# Fitting a minibinder to a Comamonas thioesterase

The surface this minibinder covered on a Comamonas thioesterase ran from exposed strands, across the face of a helix, to a loop rich in charged side chains. No experiments were involved: every structure and binding effect described here is a computational prediction.

Target sequence: MARIQFADFDDAVFATRLVCPAPLHPGAHTDNVQLLQLASQARMQFFAQWRWRESDVAGVRVFVGDQAVQYRAEAFPHQAVEVQMAVRDIAAKGFDLVWRLVDADSGTLLTLGKIGVVCVDPHSKRPCDLPEALRQRLQQLQPLLAEA

Starting binder, 94 residues: SEIERLIAELERLMNDPNATAEEMQAVAEELTEAVAEEFKENPDGDSEEVFELVMMSFQQLQQLLAADTLDEETARQIAEALNDAVEKYMELQQ

The two are predicted to dock like this:
Amino acid sequence: MARIQFADFDDAVFATRLVCPAPLHPGAHTDNVQLLQLASQARMQFFAQWRWRESDVAGVRVFVGDQAVQYRAEAFPHQAVEVQMAVRDIAAKGFDLVWRLVDADSGTLLTLGKIGVVCVDPHSKRPCDLPEALRQRLQQLQPLLAEA
Amino acid sequence: SEIERLIAELERLMNDPNATAEEMQAVAEELTEAVAEEFKENPDGDSEEVFELVMMSFQQLQQLLAADTLDEETARQIAEALNDAVEKYMELQQ
Repeated sequence: MARIQFADFDDAVFATRLVCPAPLHPGAHTDNVQLLQLASQARMQFFAQWRWRESDVAGVRVFVGDQAVQYRAEAFPHQAVEVQMAVRDIAAKGFDLVWRLVDADSGTLLTLGKIGVVCVDPHSKRPCDLPEALRQRLQQLQPLLAEA
Repeated sequence: SEIERLIAELERLMNDPNATAEEMQAVAEELTEAVAEEFKENPDGDSEEVFELVMMSFQQLQQLLAADTLDEETARQIAEALNDAVEKYMELQQ
């Protein structure tokens, strides 16, 4: 049985501060599915920084083609967290967003994830090439943490 | 418009070092309600995703305040994200 394995990263190009949701049941820690919802919100904000919607990124739609997640530590209701993202593997019809969920105060790594983004023509409903505008934005991103 | 006024008010609170998270939440609530009412009366597929981001950002602020924790920085960042989403919503309505 193959395990999901991928490395952490330190070259985030986007970050957003969020709050872990209320528990599904009294006394519960934050559920794994709820953490994926935080990553989904961060992904919407990632495209919104260029005034794009996932349904219309320079004329194409984007979808999640695959996702992998590795849970490293528990998260708790109402915990302030940060979702940090980096771009990987820009290809003809898609790219990867790697993400990390960290405690907003301590920086403790809670979750690692990878989202495979696929561009889709909204009329034909088939995979299509990345719009040039999207490709250029992805290639121009700079890490948020700059060395002094 | 009322939405534009509320955008400006929330921005003022975000930049006021004396503003409380409760004050920002109260204005964010009025703003979110105004946007929700406008969307309900004039549903539009192009603006629906951005409206969802407005609602998610407001829910984030509500969750922060329900926790009995005073985290001013997180509240300001969530309010900023909410305000930015509302501005994008208004642009799509034009």

The binder's helix 3 lay across this surface, with helix 4 alongside. Each variant was built on the best design so far, called the baseline, and compared with it.

## A36K/Q63A

Binder A36, in helix 2, had no consistent contact with the target. Q63, in helix 3, rested against target V19 and P21 and hydrogen-bonded through its backbone to target H78.

In the predictions, A36K/Q63A appeared to be neutral, and it was not kept. K36 found no steady partner, while A63 touched only target V19. The long glutamine side chain seemed dispensable.

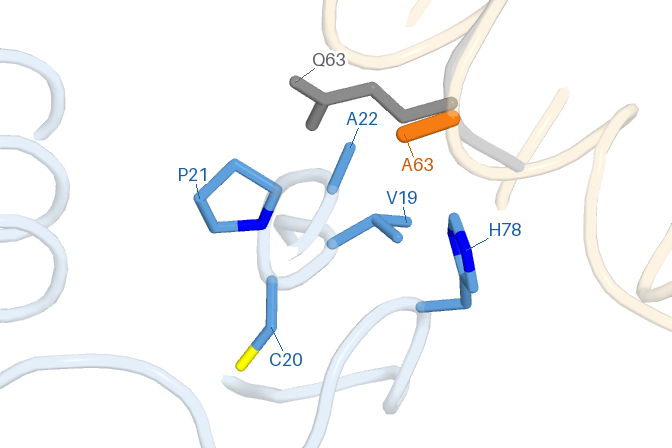
Q63A beside target V19, P21 and H78, with the old side chain in gray, the new one in orange and target residues in blue. In every panel, a dashed line is a polar contact in that particular model; the text follows the consensus of the predictions, so the two can differ.

## S57H

Binder S57, in helix 3, only grazed target Q41.

Bearing S57H, the binder was predicted to bind less strongly, and the baseline stood. The variant could not be placed reliably on the target. A rigid ring may fit poorly against the target's helix, though no contacts were available to confirm that.

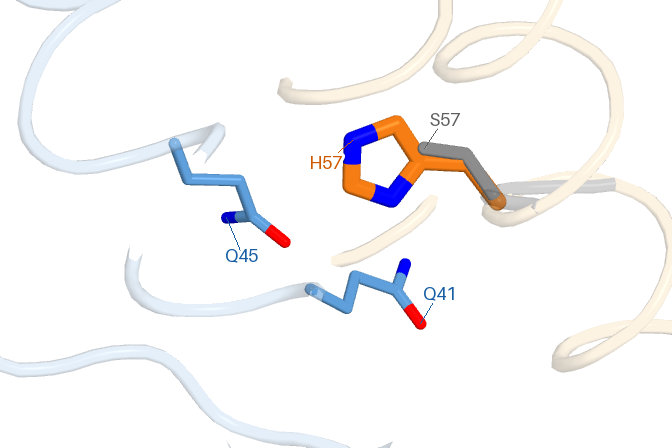
S57H near target Q41 and Q45, with the variant laid onto the earlier design's pose.

## N83L

Binder N83, in helix 4, had no lasting contact with the target.

With N83L, the binder's modelled hold loosened, and the substitution was dropped. Its position on the target became uncertain, a result the contacts did not explain.

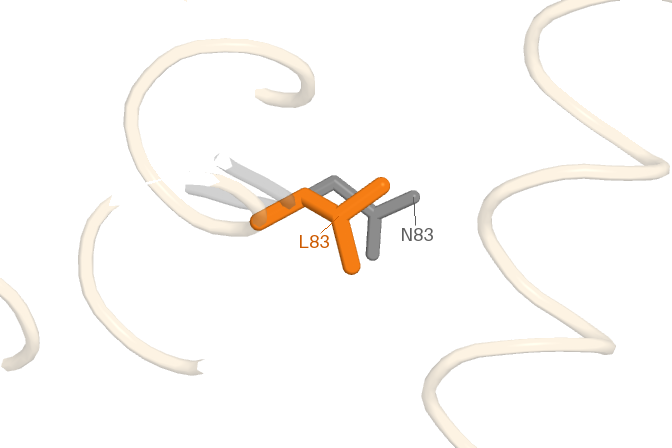
N83L, with no target residue close enough to be drawn.

## Q63N/T74Y

Binder Q63 lay against target V19 and P21, while T74, in helix 4, touched and hydrogen-bonded to target R17.

The predicted interface after Q63N/T74Y was plausibly less stable, and neither substitution was kept. No dependable binding arrangement emerged. Since position 63 had tolerated alanine, a bulky tyrosine beside target R17 was a reasonable suspect, but it was never tested alone.

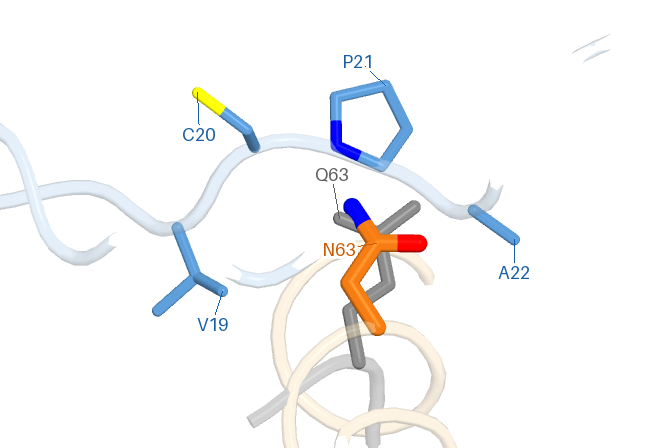
Q63N beside target V19, P21 and A22.

## Q60V/D71L

Binder Q60, in helix 3, nestled against target L18 and V19 and hydrogen-bonded to the V19 backbone. Binder D71, in a loop, sat near the similarly charged target D105.

The Q60V/D71L mutant was expected to bind less avidly than the baseline and was set aside. Its placement was unreliable. A valine side chain cannot hydrogen-bond to the strand, a loss that may have outweighed any relief of charge repulsion.

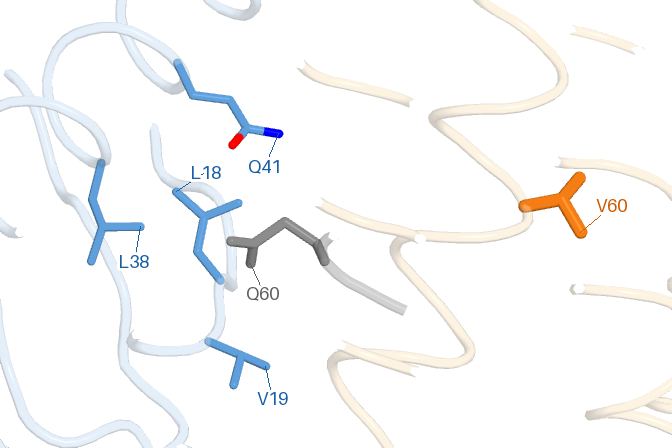
Q60V near target L18, V19 and Q41, with the variant laid onto the earlier design's pose.

## K88Q

Binder K88, in helix 4, hydrogen-bonded to the backbone of target A48.

Predicted affinity after K88Q was greatly improved, and this variant became the baseline. Q88 hydrogen-bonded to the backbone of target R51 and W52 and leaned against R51, which also gained a salt bridge from binder E87. A neutral amide probably suited this spot because it could engage the loop's backbone without bringing positive charge close to the target's arginines.

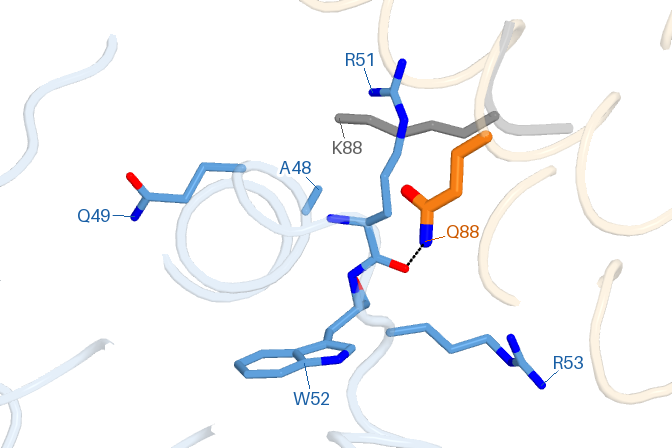
K88Q beside target A48, R51, W52 and R53.

## Q63A

Binder Q63 still contacted target V19, P21 and H78, and now also hydrogen-bonded to the backbone of target A22.

By the calculations, Q63A appeared to leave binding as it was, so glutamine stayed. A63 retained the contact with target V19 and the backbone hydrogen bond to H78, while binder Q60 gained a hydrogen bond to target Q41. Reaching target P21 and A22 apparently added little.

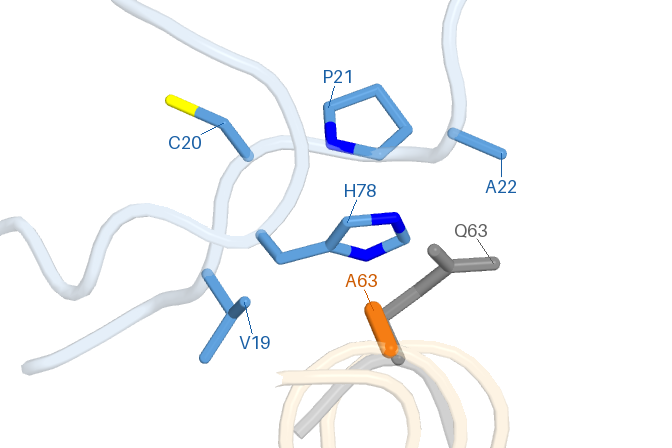
Q63A beside target V19, P21, A22 and H78.

## Q88A

Binder Q88 held the backbone of target R51 and W52 through its side-chain amide.

Bearing Q88A, the binder was computed to bind less strongly, and the baseline was retained. A88 only brushed target R51. This single substitution suggested that removing lysine's charge was not the whole benefit of glutamine, whose own contacts also counted.

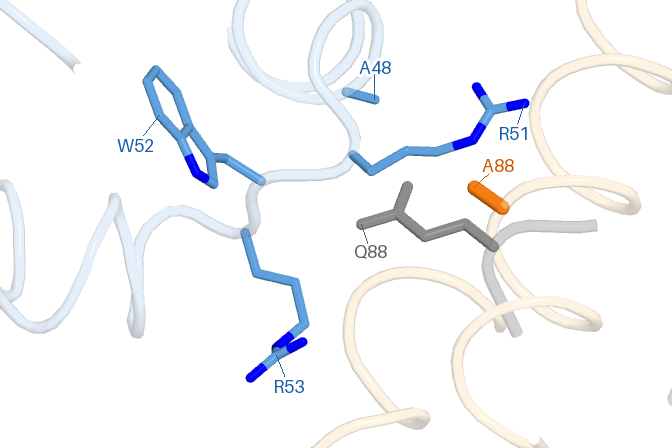
Q88A beside target A48, R51, W52 and R53.

## V50A/E87Q

Binder V50, in helix 3, sat against target R53, and E87, in helix 4, formed a salt bridge with target R51.

With V50A/E87Q, the predicted grip on the target slackened, and the pair was discarded. A50 had no steady contact, and Q87 scarcely reached target R51. Both arginines lost a partner, so either substitution could have been responsible.

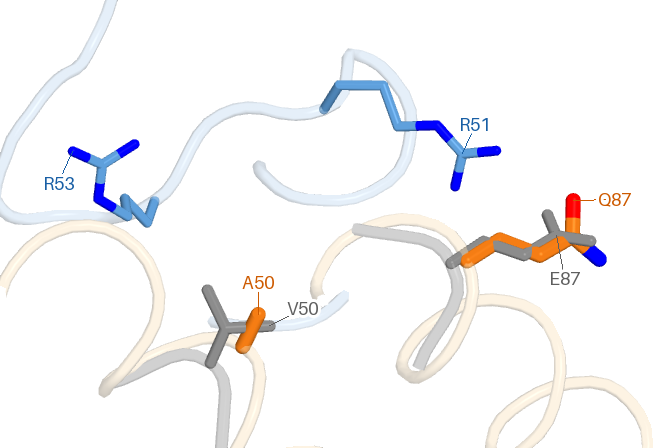
V50A and E87Q with target R51 and R53.

## Q88E

Binder Q88, hydrogen-bonded to the backbone of target R51 and W52, was exchanged for a similarly shaped, negatively charged residue.

The modelled interface after Q88E was far less stable, and glutamine remained. E88 still lay against target R51, but the backbone hydrogen bonds vanished, as did the salt bridge from binder D46 to target R53. Glutamate's side chain cannot donate hydrogen bonds to backbone carbonyls, which probably mattered more than having a charge opposite to arginine's.

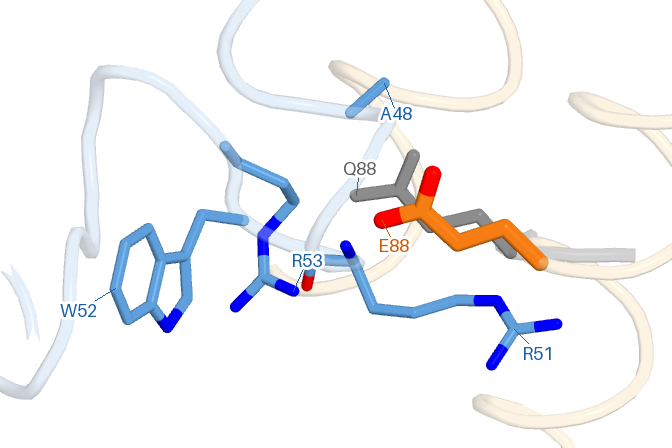
Q88E beside target A48, R51, W52 and R53.

## D46H/D84F

Binder D46, in helix 3, engaged target R53 through a salt bridge, packing and a backbone hydrogen bond. D84, in helix 4, lightly touched target R51.

The D46H/D84F mutant was expected to bind far less avidly than the baseline and went no further. Neither new residue kept a steady contact. Releasing target R53 was a likely cost, although the phenylalanine may have contributed.

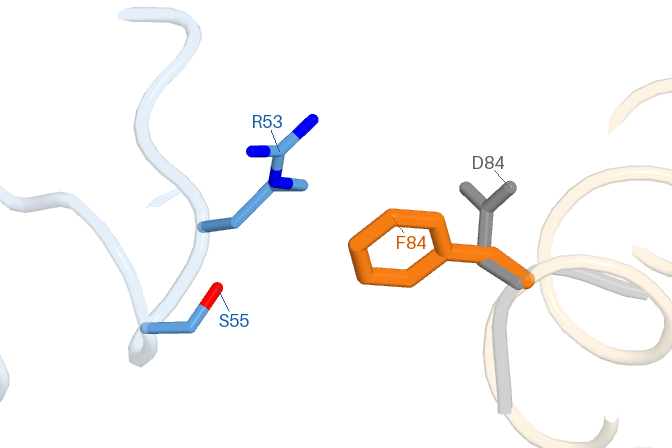
D84F with target R53 and S55, with the old binder laid onto the new pose.

## S57N/Q88W

Binder S57 just reached target Q41 and Q45, while Q88 touched target R51 and bonded to that loop's backbone.

Computed affinity after S57N/Q88W improved, and both substitutions entered the baseline. N57 hydrogen-bonded to target Q41 and Q45. W88 gave up the backbone bonds but spread across target A48, R51, W52 and R53. Binder D84 replaced E87 in a salt bridge to target R51, and binder L92 lost contact with target R53.

Asparagine plausibly supplied the reach that serine lacked, and tryptophan's broad ring is well suited to lying against arginines. Because they arrived together, neither could take the credit alone.

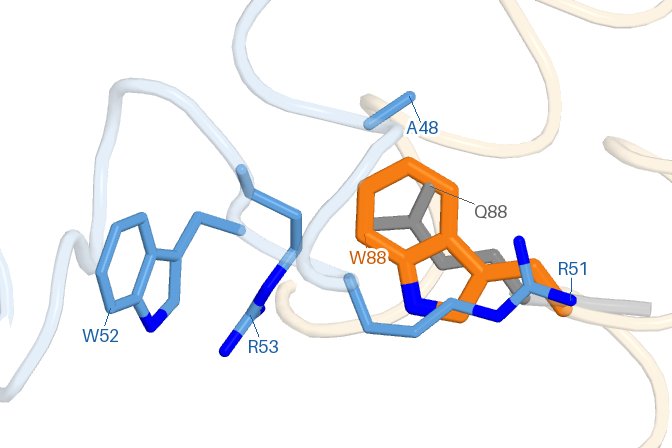
Q88W beside target A48, R51, W52 and R53.

## D46R/A81E

Binder D46 remained paired with target R53, and A81, in helix 4, skimmed target Q45.

In the modelling, D46R/A81E appeared to compromise binding, and it was not adopted. R46 touched target R53 without the salt bridge or backbone hydrogen bond, and E81 only grazed target T16 and Q45. Binder N57 also lost its bond to target Q41. Setting one positive charge against another probably contributed.

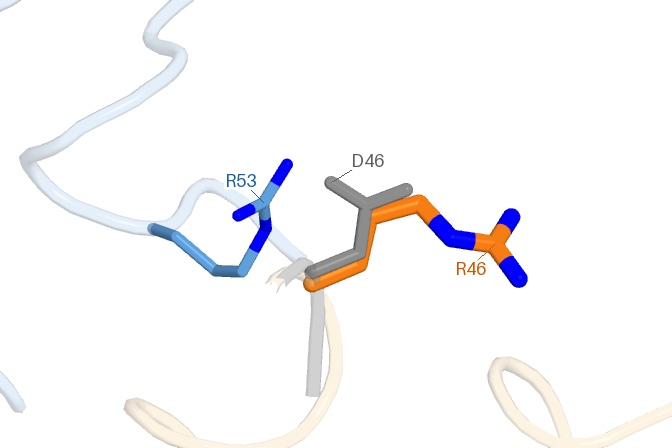
D46R beside target R53.

## D46A/Q60R

These substitutions lay far apart on binder helix 3, where D46 paired with target R53 and Q60 met target L18 and V19.

Bearing D46A/Q60R, the binder was predicted to bind more weakly, so the baseline held. The binder shifted on the target. A46 hardly touched target R53, while R60 contacted target L18 and hydrogen-bonded to T16, Q45 and the R17 backbone.

Binder E49 gained a salt bridge to target R53, but N57 lost its bonds to target Q41 and Q45. The new contacts apparently did not repay those given up.

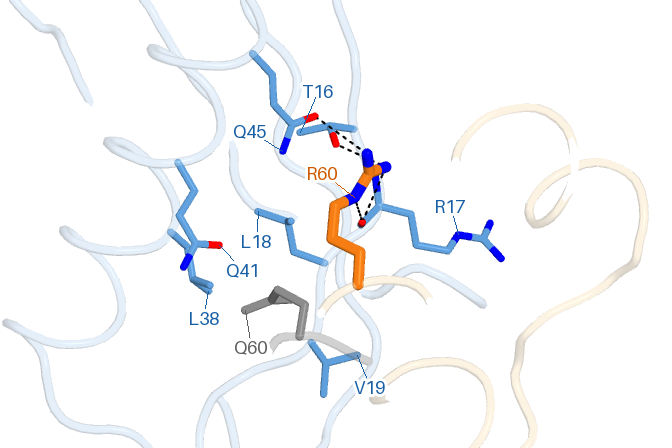
Q60R among target T16, R17, L18, V19 and Q45.

## W88D/E91Y

Binder W88 covered target A48 and the neighboring loop, and E91, also in helix 4, formed a salt bridge with target R51.

With W88D/E91Y, the computed hold loosened, and the variant was passed over. Both new residues touched target R51, and D88 formed a salt bridge to it, but the bridges from binder positions 84 and 91 disappeared. A small acid probably could not make up for those and for tryptophan's broad coverage.

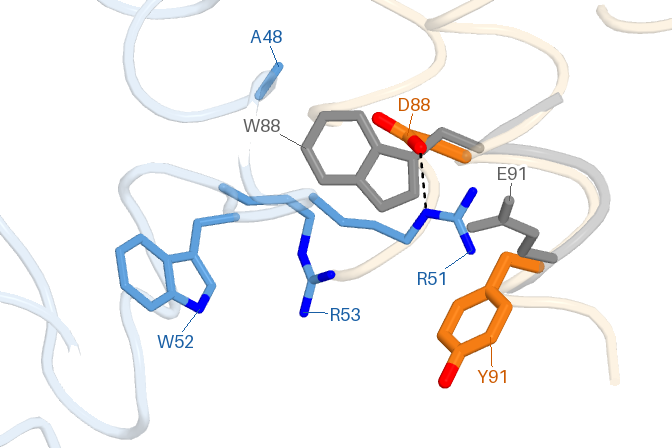
W88D and E91Y beside target A48, R51, W52 and R53.

## L53H/D84N

Binder L53, in helix 3, pressed against target M44 and Q45, while D84 paired with target R51.

The predicted interface after L53H/D84N was plausibly less stable, and the baseline was unchanged. H53 contacted only target M44, and N84 made just a glancing contact with R51. Hydrogen bonds from binder D46 to target R53 and from binder N57 to target Q41 also went. Poorer nonpolar packing, the missing charge, or both could explain the decline.

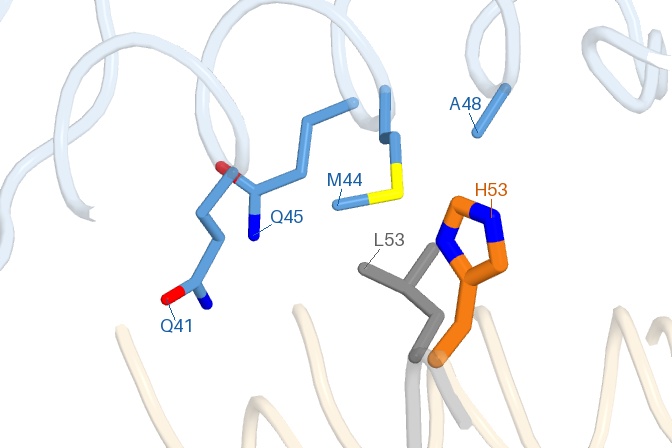
L53H beside target Q41, M44, Q45 and A48.

## E49D/I78V

Binder E49, in helix 3, lay along target R53 and hydrogen-bonded to the E54 and S55 backbone and the S55 side chain. Binder I78, in helix 4, faintly touched target R17 and V19.

The E49D/I78V mutant was expected to bind much less avidly than the baseline and was rejected. D49 kept its bonds to target S55 but lost E54, and V78 grazed only target R17. Binder L53 and N57 lost their packing and hydrogen bond, respectively, with target Q45.

New salt bridges from binder D71 and E73 to target R17 did not rescue the variant. The shorter acid may have unsettled helix 3, though I78V could also have altered the binder's own packing.

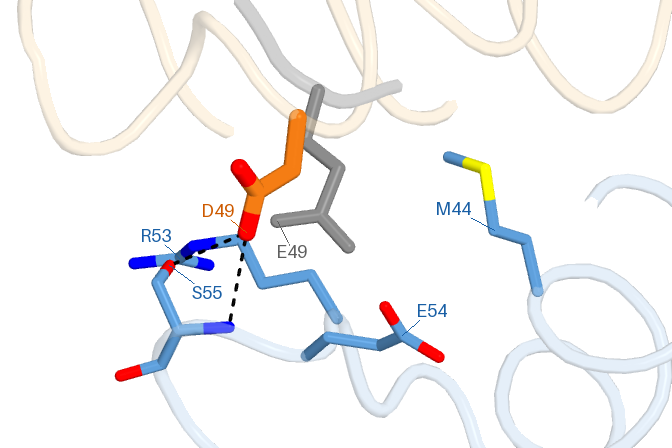
E49D beside target M44, R53, E54 and S55.

## E49H

Binder E49, with its hydrogen bonds to target E54 and S55, was here replaced on its own.

Predicted affinity after E49H was reduced, and glutamate stayed. H49 rested against target M44 and R53 but made none of those bonds, suggesting that packing alone could not replace the carboxylate's fit to the loop.

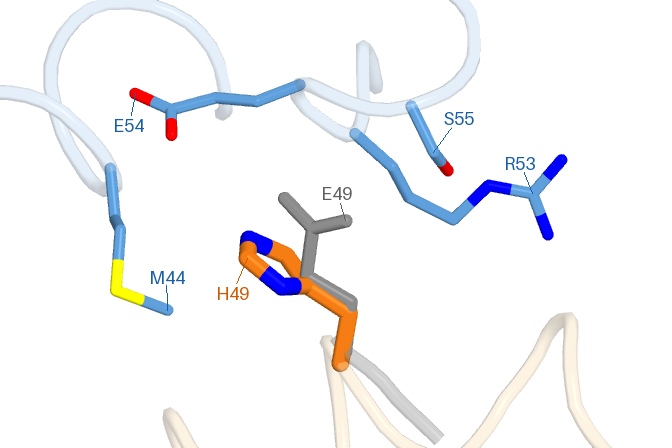
E49H beside target M44, R53, E54 and S55.

## The resulting design

The best design carried S57N/K88W relative to the start, with position 88 passing through glutamine on the way. It was predicted to bind far better than the starting binder, and its interface was modelled with confidence.

Final sequence: SEIERLIAELERLMNDPNATAEEMQAVAEELTEAVAEEFKENPDGDSEEVFELVMMNFQQLQQLLAADTLDEETARQIAEALNDAVEWYMELQQ

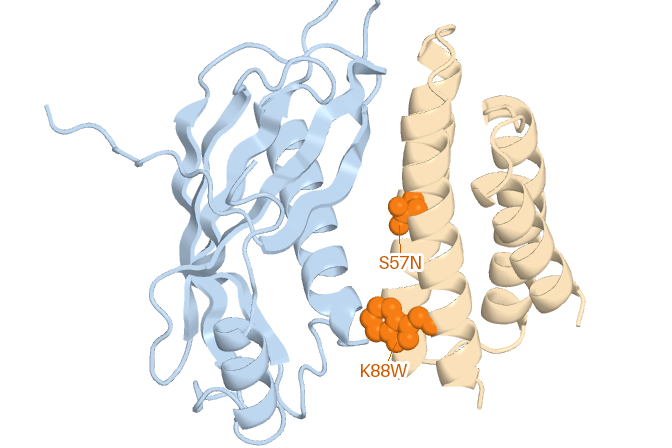
The whole final complex, with the target in pale blue, the binder in pale orange and the S57N and K88W side chains as orange spheres.

## What this target wants from a binder

At the target's charged loop, the predictions favored precisely placed acids: binder D46 facing target R53, binder D84 and E91 around target R51, and a full-length glutamate at binder position 49 reaching target E54 and S55. Binder position 88 preferred a sizeable neutral side chain, either a hydrogen-bonding glutamine or, together with N57, a broad tryptophan.

Against the target's helix, the favored design offered nonpolar L53 and M56 beside the amide of N57. Along the strands, it kept binder Q60 bonded to the target V19 backbone and binder T74 against target R17, whereas position 63 tolerated alanine.

The predictions argued against lysine, alanine or glutamate at binder position 88, histidine at 49 or 57, and leucine at 83. Every variant that replaced binder D46 also fared worse, though each carried a second substitution. Even beside the target's arginines, negative charge appeared useful only where the side chain also had suitable reach and hydrogen-bonding chemistry.